The target is the NIF system FeS cluster assembly NifU N-terminal domain-containing protein from unclassified Acidobacteriota.

Target sequence: MFTQQLLDYFYNPRNAGELPSPAITTEATNPACGDILQLSVLVKDGMIEAVRFKAQGCVASVACGSILTEIAKGKTLAEAAQIKAEDLSNSLGGLPQHSRHAALLAIDALQTVIKSAQKTPRETP

Starting nanobody, numbered sequentially along the chain: QVQLQESGGGLVQPGGSLRLSCAASGSISDYNVMGWYRQVPGKERELVATIFEDGELYFADSARGRFTISRGNAKNTVYLQMNNLKPEDTAVYYCWSVDLGPWYEKTWGQGTQVTVSS

Backbone model:
């Protein structure tokens, strides 16, 4: 059973969408169910200045993506790397057991974008 | 692209009943979630009821026990049966829909007025 807090983040997702270049956009996919979470992150001076998300597949993935964007905004890349799936679950009032995968997917997406931000090439054509 | 059309609103006396309908047109997947919000002018919107893609239901405390939500046969229509209506149920009722198959996108209807007055 979803909490009212989780349902609020599903009904009214914060930071839904995508950021244009030079933001970095990456995706994470759960190969078992096919859920997808996309993160777009604008990093300035080593800090996450702006973040947007898109999700598909399930209610909890939308809610986890949304809360993750609120928690990650304003953090350094090092601080953001410390965000854990249990932090997302606790912020949503607890995840049902069958929805725990959504928090793990969101953290995978975050780790992927942090990795990309640390390796972003600086090339002009 | 999805469009939503509400109907069934109107004036009713306290204790009465109304049934709202919402029909979705356009492409809808089997992962569609539909529901109802309501808004009294000058106040924030309030979630009323949701029917999830798997048929599970959610009701706000203000609606629990008095309202029911169901889908039509084709899953592109949703009904809100409102019983034992009270003056505080007076609001514009908005249908909404989310399709979880593609990227999350929420669609709203135009709204239908429900007025509960003696």
């Amino acid at each position: 059973m979803f909490t009212q807090q989780l349902l609020d983040y599903f009904y009214n997702p914060r930071n839904a969408g995508e950021l244009p270049s030079p933001a970095i956009t990456t995706e994470a996919t759960n190969p078992a169910c096919g859920d997808i979470l996309q993160l777009s992150v604008l990093v300035k001076d080593g800090m996450i200045e702006a973040v947007r998300f898109k999700a598909q597949g399930c209610v909890a993935s939308v809610a986890c993506g949304s809360i993750l964007t609120e928690i990650a905004k304003g953090k350094t890349l090092a601080e953001a790397a410390q965000i854990k799936a249990e932090d997302l679950s606790n912020s949503l009032g607890g995840l049902p057991q069958h929805s725990r995968h959504a928090a793990l997917l969101a953290i995978d997406a975050l780790q992927t974008v942090i990795k990309s931000a640390q390796k972003t090439p600086r090339e002009t054509p | 692209q999805v469009q939503l059309q509400e109907s069934g609103g109107g004036l009713v006396q306290p204790g009465g009943s109304l049934r709202l309908s919402c029909a979705a047109s356009g492409s809808i997947s089997d992962y569609n979630v539909m529901g109802w919000y309501r808004q009294v002018p000058g106040k924030e919107r309030e979630l009323v009821a949701t029917i999830f893609e798997d048929g599970e239901l959610y009701f706000a405390d203000s609606a629990r026990g008095r309202f029911t939500i169901s889908r039509g046969n084709a899953k592109n229509t949703v009904y809100l049966q409102m019983n034992n209506l009270k003056p505080e149920d007076t609001a514009v009722y908005y249908c909404w829909s989310v399709d979880l198959g593609p990227w999350y996108e929420k669609t709203w209807g135009q709204g239908t007025q429900v007025t509960v007055s003696s």

All structures and binding effects here come from computation, not measurement.

Binding with p.Phe52Val/p.Trp96Tyr is predicted to worsen relative to the starting design, our first template. In the template, Phe52 in CDR2 rests against target Leu7 and Val59, and Trp96 in CDR3 against target Tyr11. The mutant has no reliable pose. Both changes shrink an aromatic side chain and may leave gaps, but their effects cannot be separated.

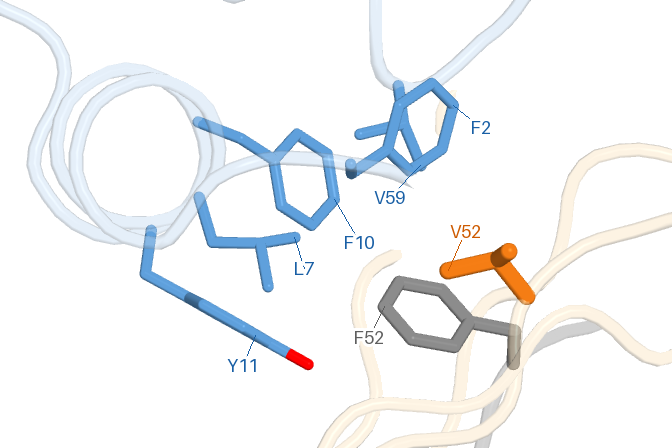
The p.Phe52Val change near target Leu7, Phe10, Tyr11 and Val59, with the old side chain gray, the new one orange and target residues blue. Here and below, any dashes link polar atoms that lie close in one sampled model; a bond that most other predictions lack is treated as absent in the text.

For p.Thr50Ile/p.Leu100Phe, predicted binding worsens. Thr50 in CDR2 hydrogen-bonds to target Tyr11, while Leu100 in CDR3 touches target Cys58 and forms a backbone hydrogen bond with target Gly57. The mutant cannot be placed confidently. Isoleucine lacks threonine's hydroxyl, and phenylalanine may crowd the target loop; either could be responsible.

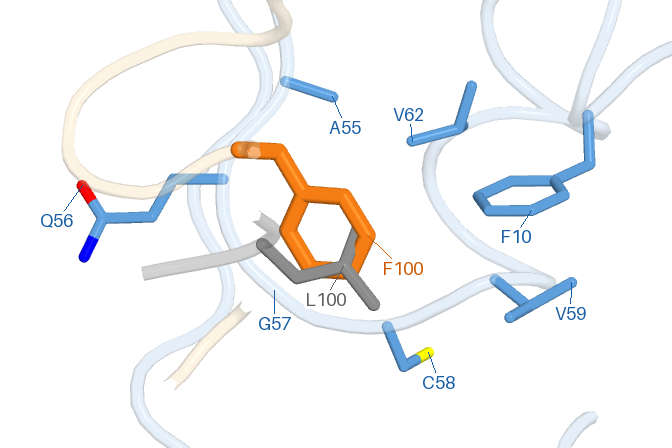
The p.Leu100Phe change beside target Gly57, Cys58 and Val59.

With p.Lys106Ile in place, modelled binding falls. Lys106 in CDR3 hydrogen-bonds to the backbone of target Tyr11, which an isoleucine side chain cannot do. No dependable pose emerges, so the importance of that bond is an inference.

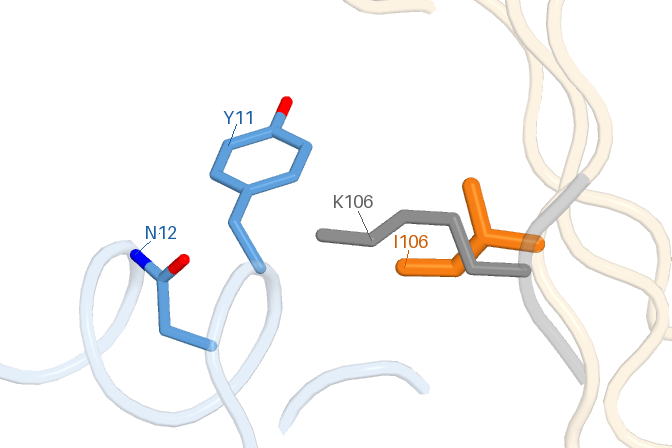
The p.Lys106Ile change beside target Tyr11 and Asn12.

Our model suggests that p.Gly101Ser/p.Trp103Gln hinders recognition of the target. In CDR3, Gly101 only grazes target Gln56, but Trp103 lies across target Ile36, Gln38, Lys54, Ala55 and Gln56. Strand surfaces like this suit a broad, flat ring. The mutant's pose is uncertain, and losing that ring is the likelier, though unproven, cause.

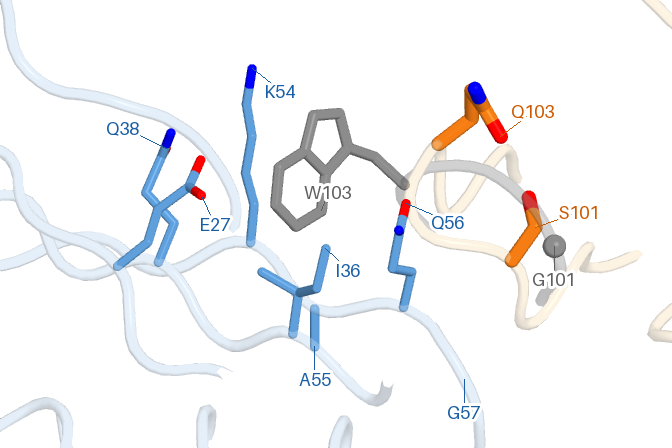
The p.Gly101Ser/p.Trp103Gln mutant laid onto the template's pose, near target Ile36, Gln38, Lys54, Ala55 and Gln56.

Binding with p.Gly101Ala/p.Pro102Gly is predicted to improve greatly. Ala101 makes a backbone hydrogen bond to target Gln56, which glycine only brushed. Gly102, like the proline before it, hardly touches target Ala55 and Gln56. Elsewhere, binder Lys106 gains packing on target Tyr11, while binder Val98 loses target Phe10. Replacing the rigid proline and moving the flexible glycine may let CDR3 settle better, though neither change is tested alone. This mutant becomes the template.

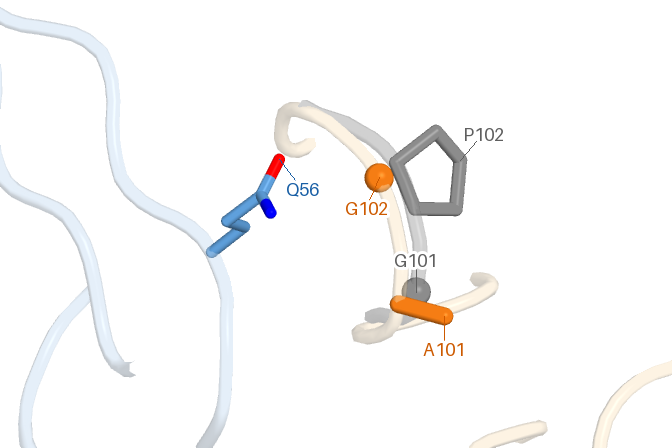
The p.Gly101Ala/p.Pro102Gly changes beside target Gln56.

For p.Leu100Val/p.Lys106Arg, predicted binding worsens sharply. In the template, Leu100 contacts target Cys58 and Val59 and bonds to the Gly57 backbone, while Lys106 both bonds to and leans on target Tyr11. The mutant lacks a trustworthy pose. Valine is shorter and branches near the backbone, and arginine keeps the charge but has a bulkier tip, so either may fit poorly.

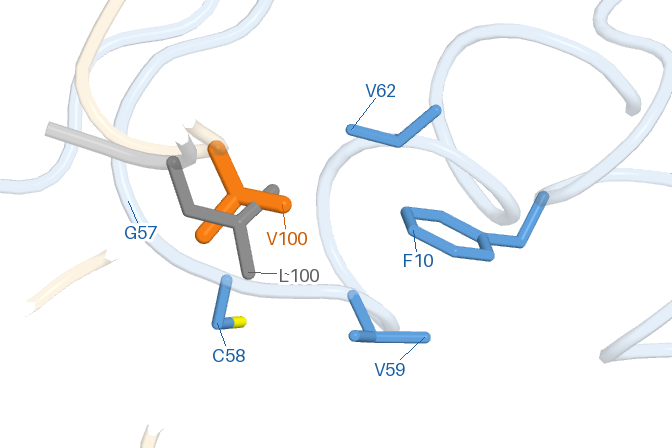
The p.Leu100Val change near target Gly57, Cys58 and Val59.

With p.Thr50Gln in place, computed binding falls steeply. Binder Thr50 both hydrogen-bonds to and sits against target Tyr11. Glutamine can also form hydrogen bonds, yet no reliable pose is found. Its longer side chain probably places the polar group beyond the spot that threonine's hydroxyl occupies.

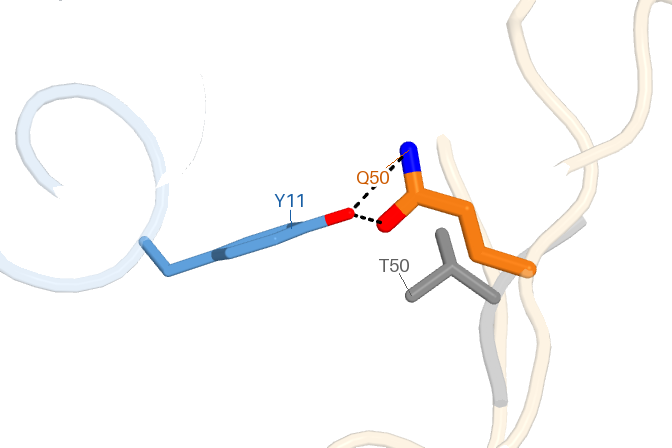
The p.Thr50Gln change beside target Tyr11.

Our model suggests that p.Phe52Trp greatly hinders recognition of the target. Phe52 touches both Leu7 and Val59 of the target, whereas tryptophan keeps only Val59. Binder Val33 in CDR1 also loses its contact with target Phe10. The larger ring seems to fit this hydrophobic patch badly and disturb neighboring packing.

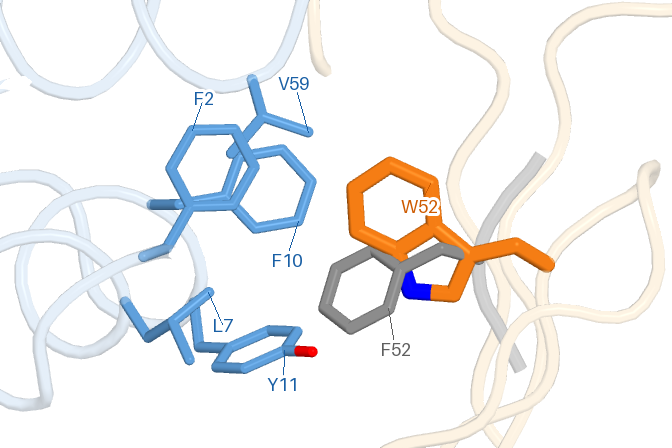
The p.Phe52Trp change near target Leu7, Phe10, Tyr11 and Val59.

Binding with p.Gly102Arg/p.Trp103Asp is predicted to worsen markedly. Gly102 has little contact, while Trp103 covers target Ile36, Lys54, Ala55 and Gln56. Aspartate might seem a natural partner for Lys54, but it offers almost no surface for packing, and arginine restricts the backbone more than glycine. With no confident placement, both explanations remain open.

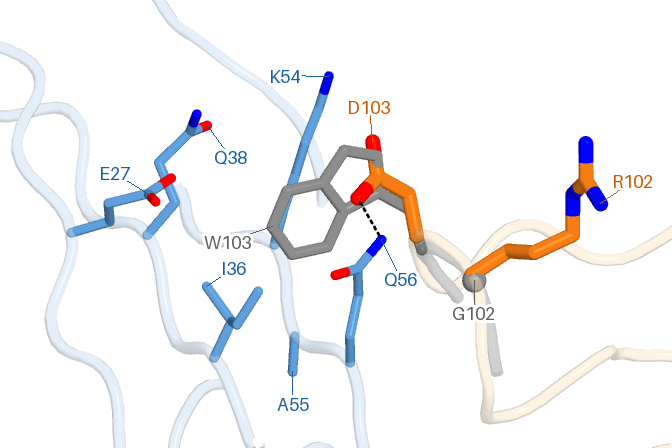
The p.Gly102Arg/p.Trp103Asp changes near target Ile36, Lys54, Ala55 and Gln56.

For p.Tyr31Gln/p.Trp103Met, predicted binding worsens severely, and the pose is unresolved. Tyr31 in CDR1 only skims target Gly57, so suspicion falls on Trp103. Methionine is hydrophobic but narrow and flexible, and probably cannot cover the target's strands as tryptophan does.

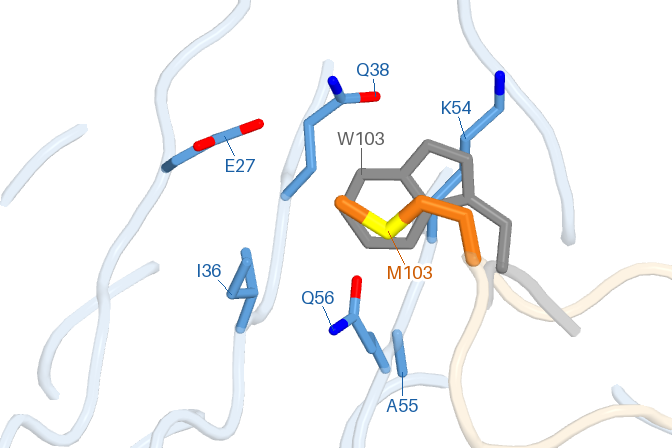
The p.Trp103Met change near target Ile36, Lys54, Ala55 and Gln56.

With p.Tyr104Arg/p.Lys106Arg in place, modelled binding falls a long way. Tyr104 in CDR3 nestles against target Phe10, Pro13 and Val62, hydrogen-bonds to the backbones of Phe10 and Tyr11, and pairs its own backbone with target Ala55. The mutant has no dependable pose. Arginine would put a charge in a largely nonpolar pocket, though altering Lys106's bond to target Tyr11 may also contribute.

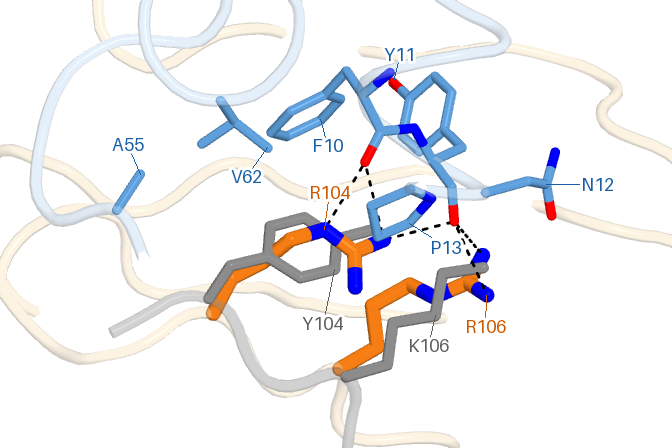
The p.Tyr104Arg/p.Lys106Arg changes near target Phe10, Tyr11, Pro13 and Val62.

Our model suggests that p.Thr50Ser/p.Tyr104Phe strongly hinders recognition of the target. Serine keeps Thr50's hydroxyl but drops a methyl that may pack on target Tyr11. Phenylalanine keeps Tyr104's ring but drops the hydroxyl that bonds to the backbones of target Phe10 and Tyr11. Both changes look conservative, yet together they leave no confident pose.

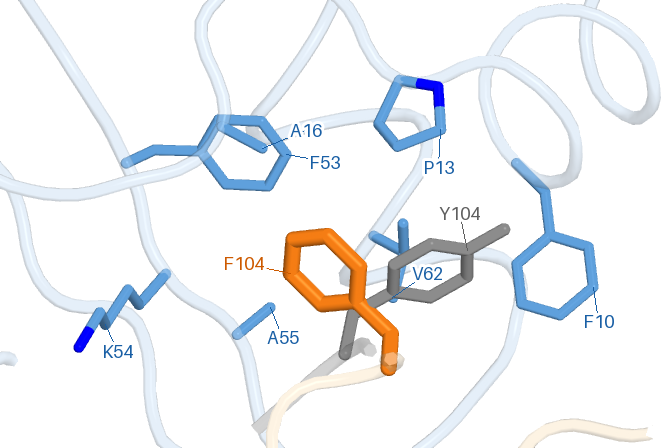
The p.Tyr104Phe change near target Phe10, Pro13, Ala55 and Val62.

Binding with p.Tyr31Asp/p.Tyr58Phe is predicted to improve. Asp31 makes no steady target contact, giving up tyrosine's faint touch on target Gly57. In CDR2, Phe58 rests on target Leu7 just as Tyr58 did, and binder Val98 regains target Phe10. Tyr58 bonded to target Gln4 in the starting design but not in the template, so its hydroxyl appears expendable. The contacts do not show which change helps. Both are carried into the new template.

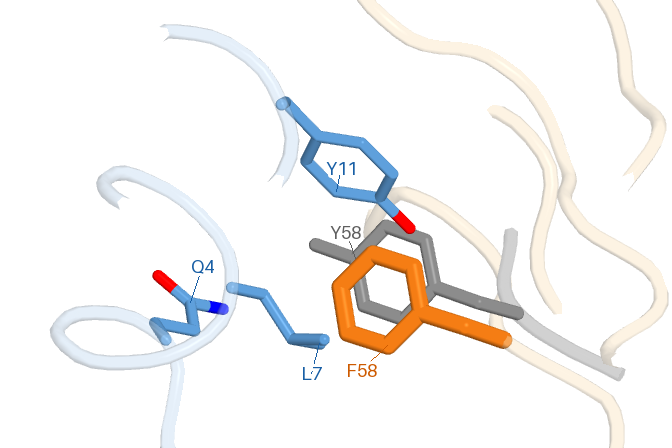
The p.Tyr58Phe change near target Gln4, Leu7 and Tyr11.

For p.Lys106Ile, now made on this template, predicted binding worsens greatly. Isoleucine packs against target Tyr11 but loses lysine's hydrogen bond to its backbone. New contacts appear: binder Tyr37 touches target Tyr11 and bonds to Asn12, and binder Phe52 reaches target Phe2. They apparently cannot make up for the missing polar anchor.

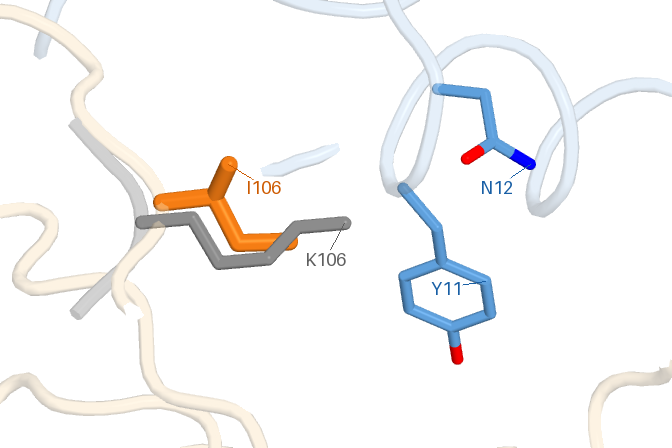
The p.Lys106Ile change beside target Tyr11 and Asn12.

With p.Phe58Val in place, computed binding rises. Valine keeps the contact with target Leu7, and binder Phe52 gains one with target Phe10. A compact hydrophobic side chain seems sufficient at 58, and removing the ring may let CDR2 sit closer to the target's helix. This mutant becomes the template.

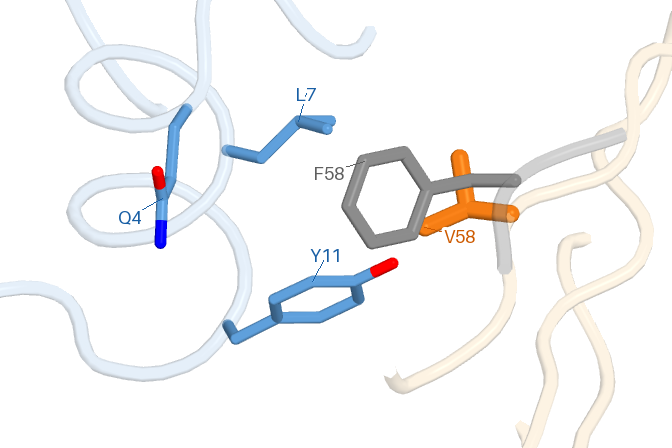
The p.Phe58Val change near target Gln4, Leu7 and Tyr11.

Our model suggests that p.Phe52Met/p.Lys106Ile severely hinders recognition of the target. In the template, Phe52 packs among target Leu7, Phe10, Tyr11 and Val59; methionine merely brushes Leu7, Tyr11 and Val59. Ile106 loses lysine's hydrogen bond and scarcely reaches target Tyr11. Nonpolar packing and a polar anchor thus appear to weaken together.

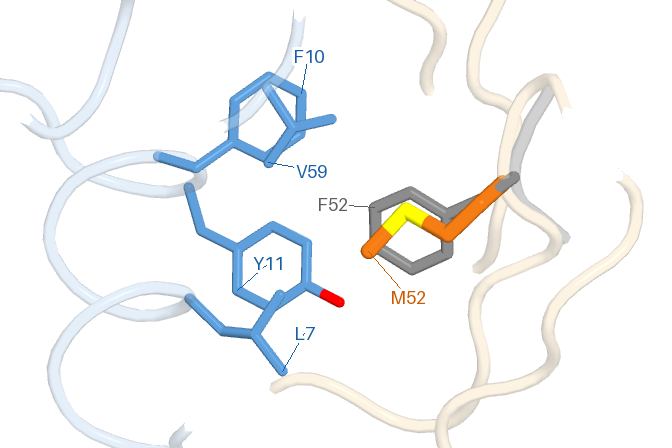
The p.Phe52Met change near target Leu7, Phe10, Tyr11 and Val59.

Binding with p.Phe52Met alone is predicted to worsen. Methionine again makes only glancing contact with target Leu7, Tyr11 and Val59, suggesting that the patch needs phenylalanine's shape as well as its hydrophobicity. The loss is smaller than in the preceding mutant, consistent with a separate cost for replacing Lys106.

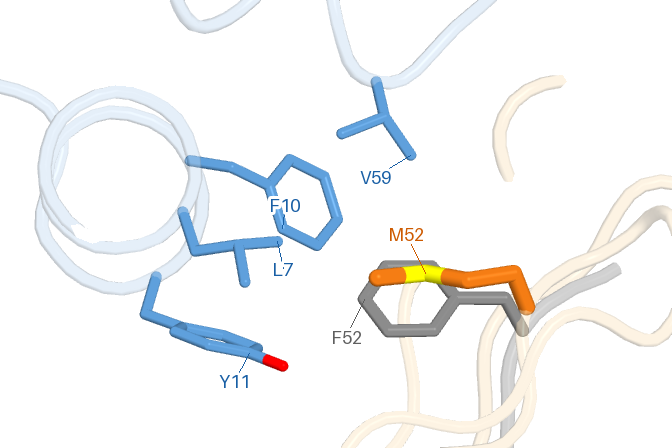
The p.Phe52Met change beside target Leu7, Phe10, Tyr11 and Val59.

For p.Phe52Pro/p.Tyr104Glu, predicted binding worsens sharply, with no reliable pose. The mutant removes both the ring that fills the patch around target Leu7 and the ring that sits against target Phe10, Pro13 and Val62. Proline may also distort CDR2, and glutamate would bring a negative charge close to backbone carbonyls. Their shares of the loss are unknown.

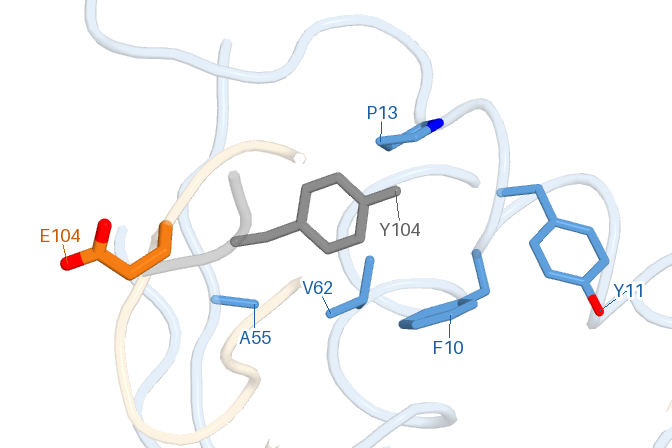
The p.Tyr104Glu change, with the mutant laid onto the template's pose, near target Phe10, Tyr11, Pro13 and Val62.

The best design overall is the last template, p.Tyr31Asp/p.Tyr58Val/p.Gly101Ala/p.Pro102Gly relative to the start. It is predicted to bind far better than the starting nanobody, with a confidently modelled interface.

Final sequence: QVQLQESGGGLVQPGGSLRLSCAASGSISDDNVMGWYRQVPGKERELVATIFEDGELVFADSARGRFTISRGNAKNTVYLQMNNLKPEDTAVYYCWSVDLAGWYEKTWGQGTQVTVSS

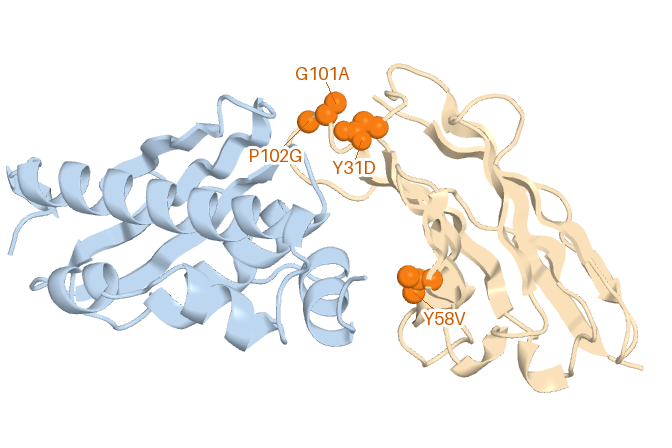
The whole final complex, with the target pale blue, the binder pale orange and side chains that differ from the start as orange spheres.

The predictions favor a binder that surrounds target Phe10 and Tyr11. Binder Val33, Leu47, Phe52, Trp96 and Val98 supply nonpolar packing there, while Thr50, Tyr104 and Lys106 add hydrogen bonds. Single changes support phenylalanine at 52 over tryptophan or methionine, a short polar threonine at 50 over glutamine, and lysine at 106 over isoleucine. At 58, a small hydrophobic residue against target Leu7 is preferred to phenylalanine.

In CDR3, the predictions favor keeping Trp103's broad ring across target Ile36 and Lys54 to Gln56, Tyr104's ring and hydroxyl in the pocket by target Phe10, and Leu100 beside target Gly57 and Cys58, although these positions were only changed in pairs. The Ala101 and Gly102 combination is favored too, perhaps for loop shape, since the bond to target Gln56 is not among the final contacts. The things to avoid appear to be shrinking or charging the aromatic anchors, oversizing position 52, and trading a hydrogen bond for extra hydrophobic contact. The predicted gains come from adjusting residues at the edges of this core while leaving it intact.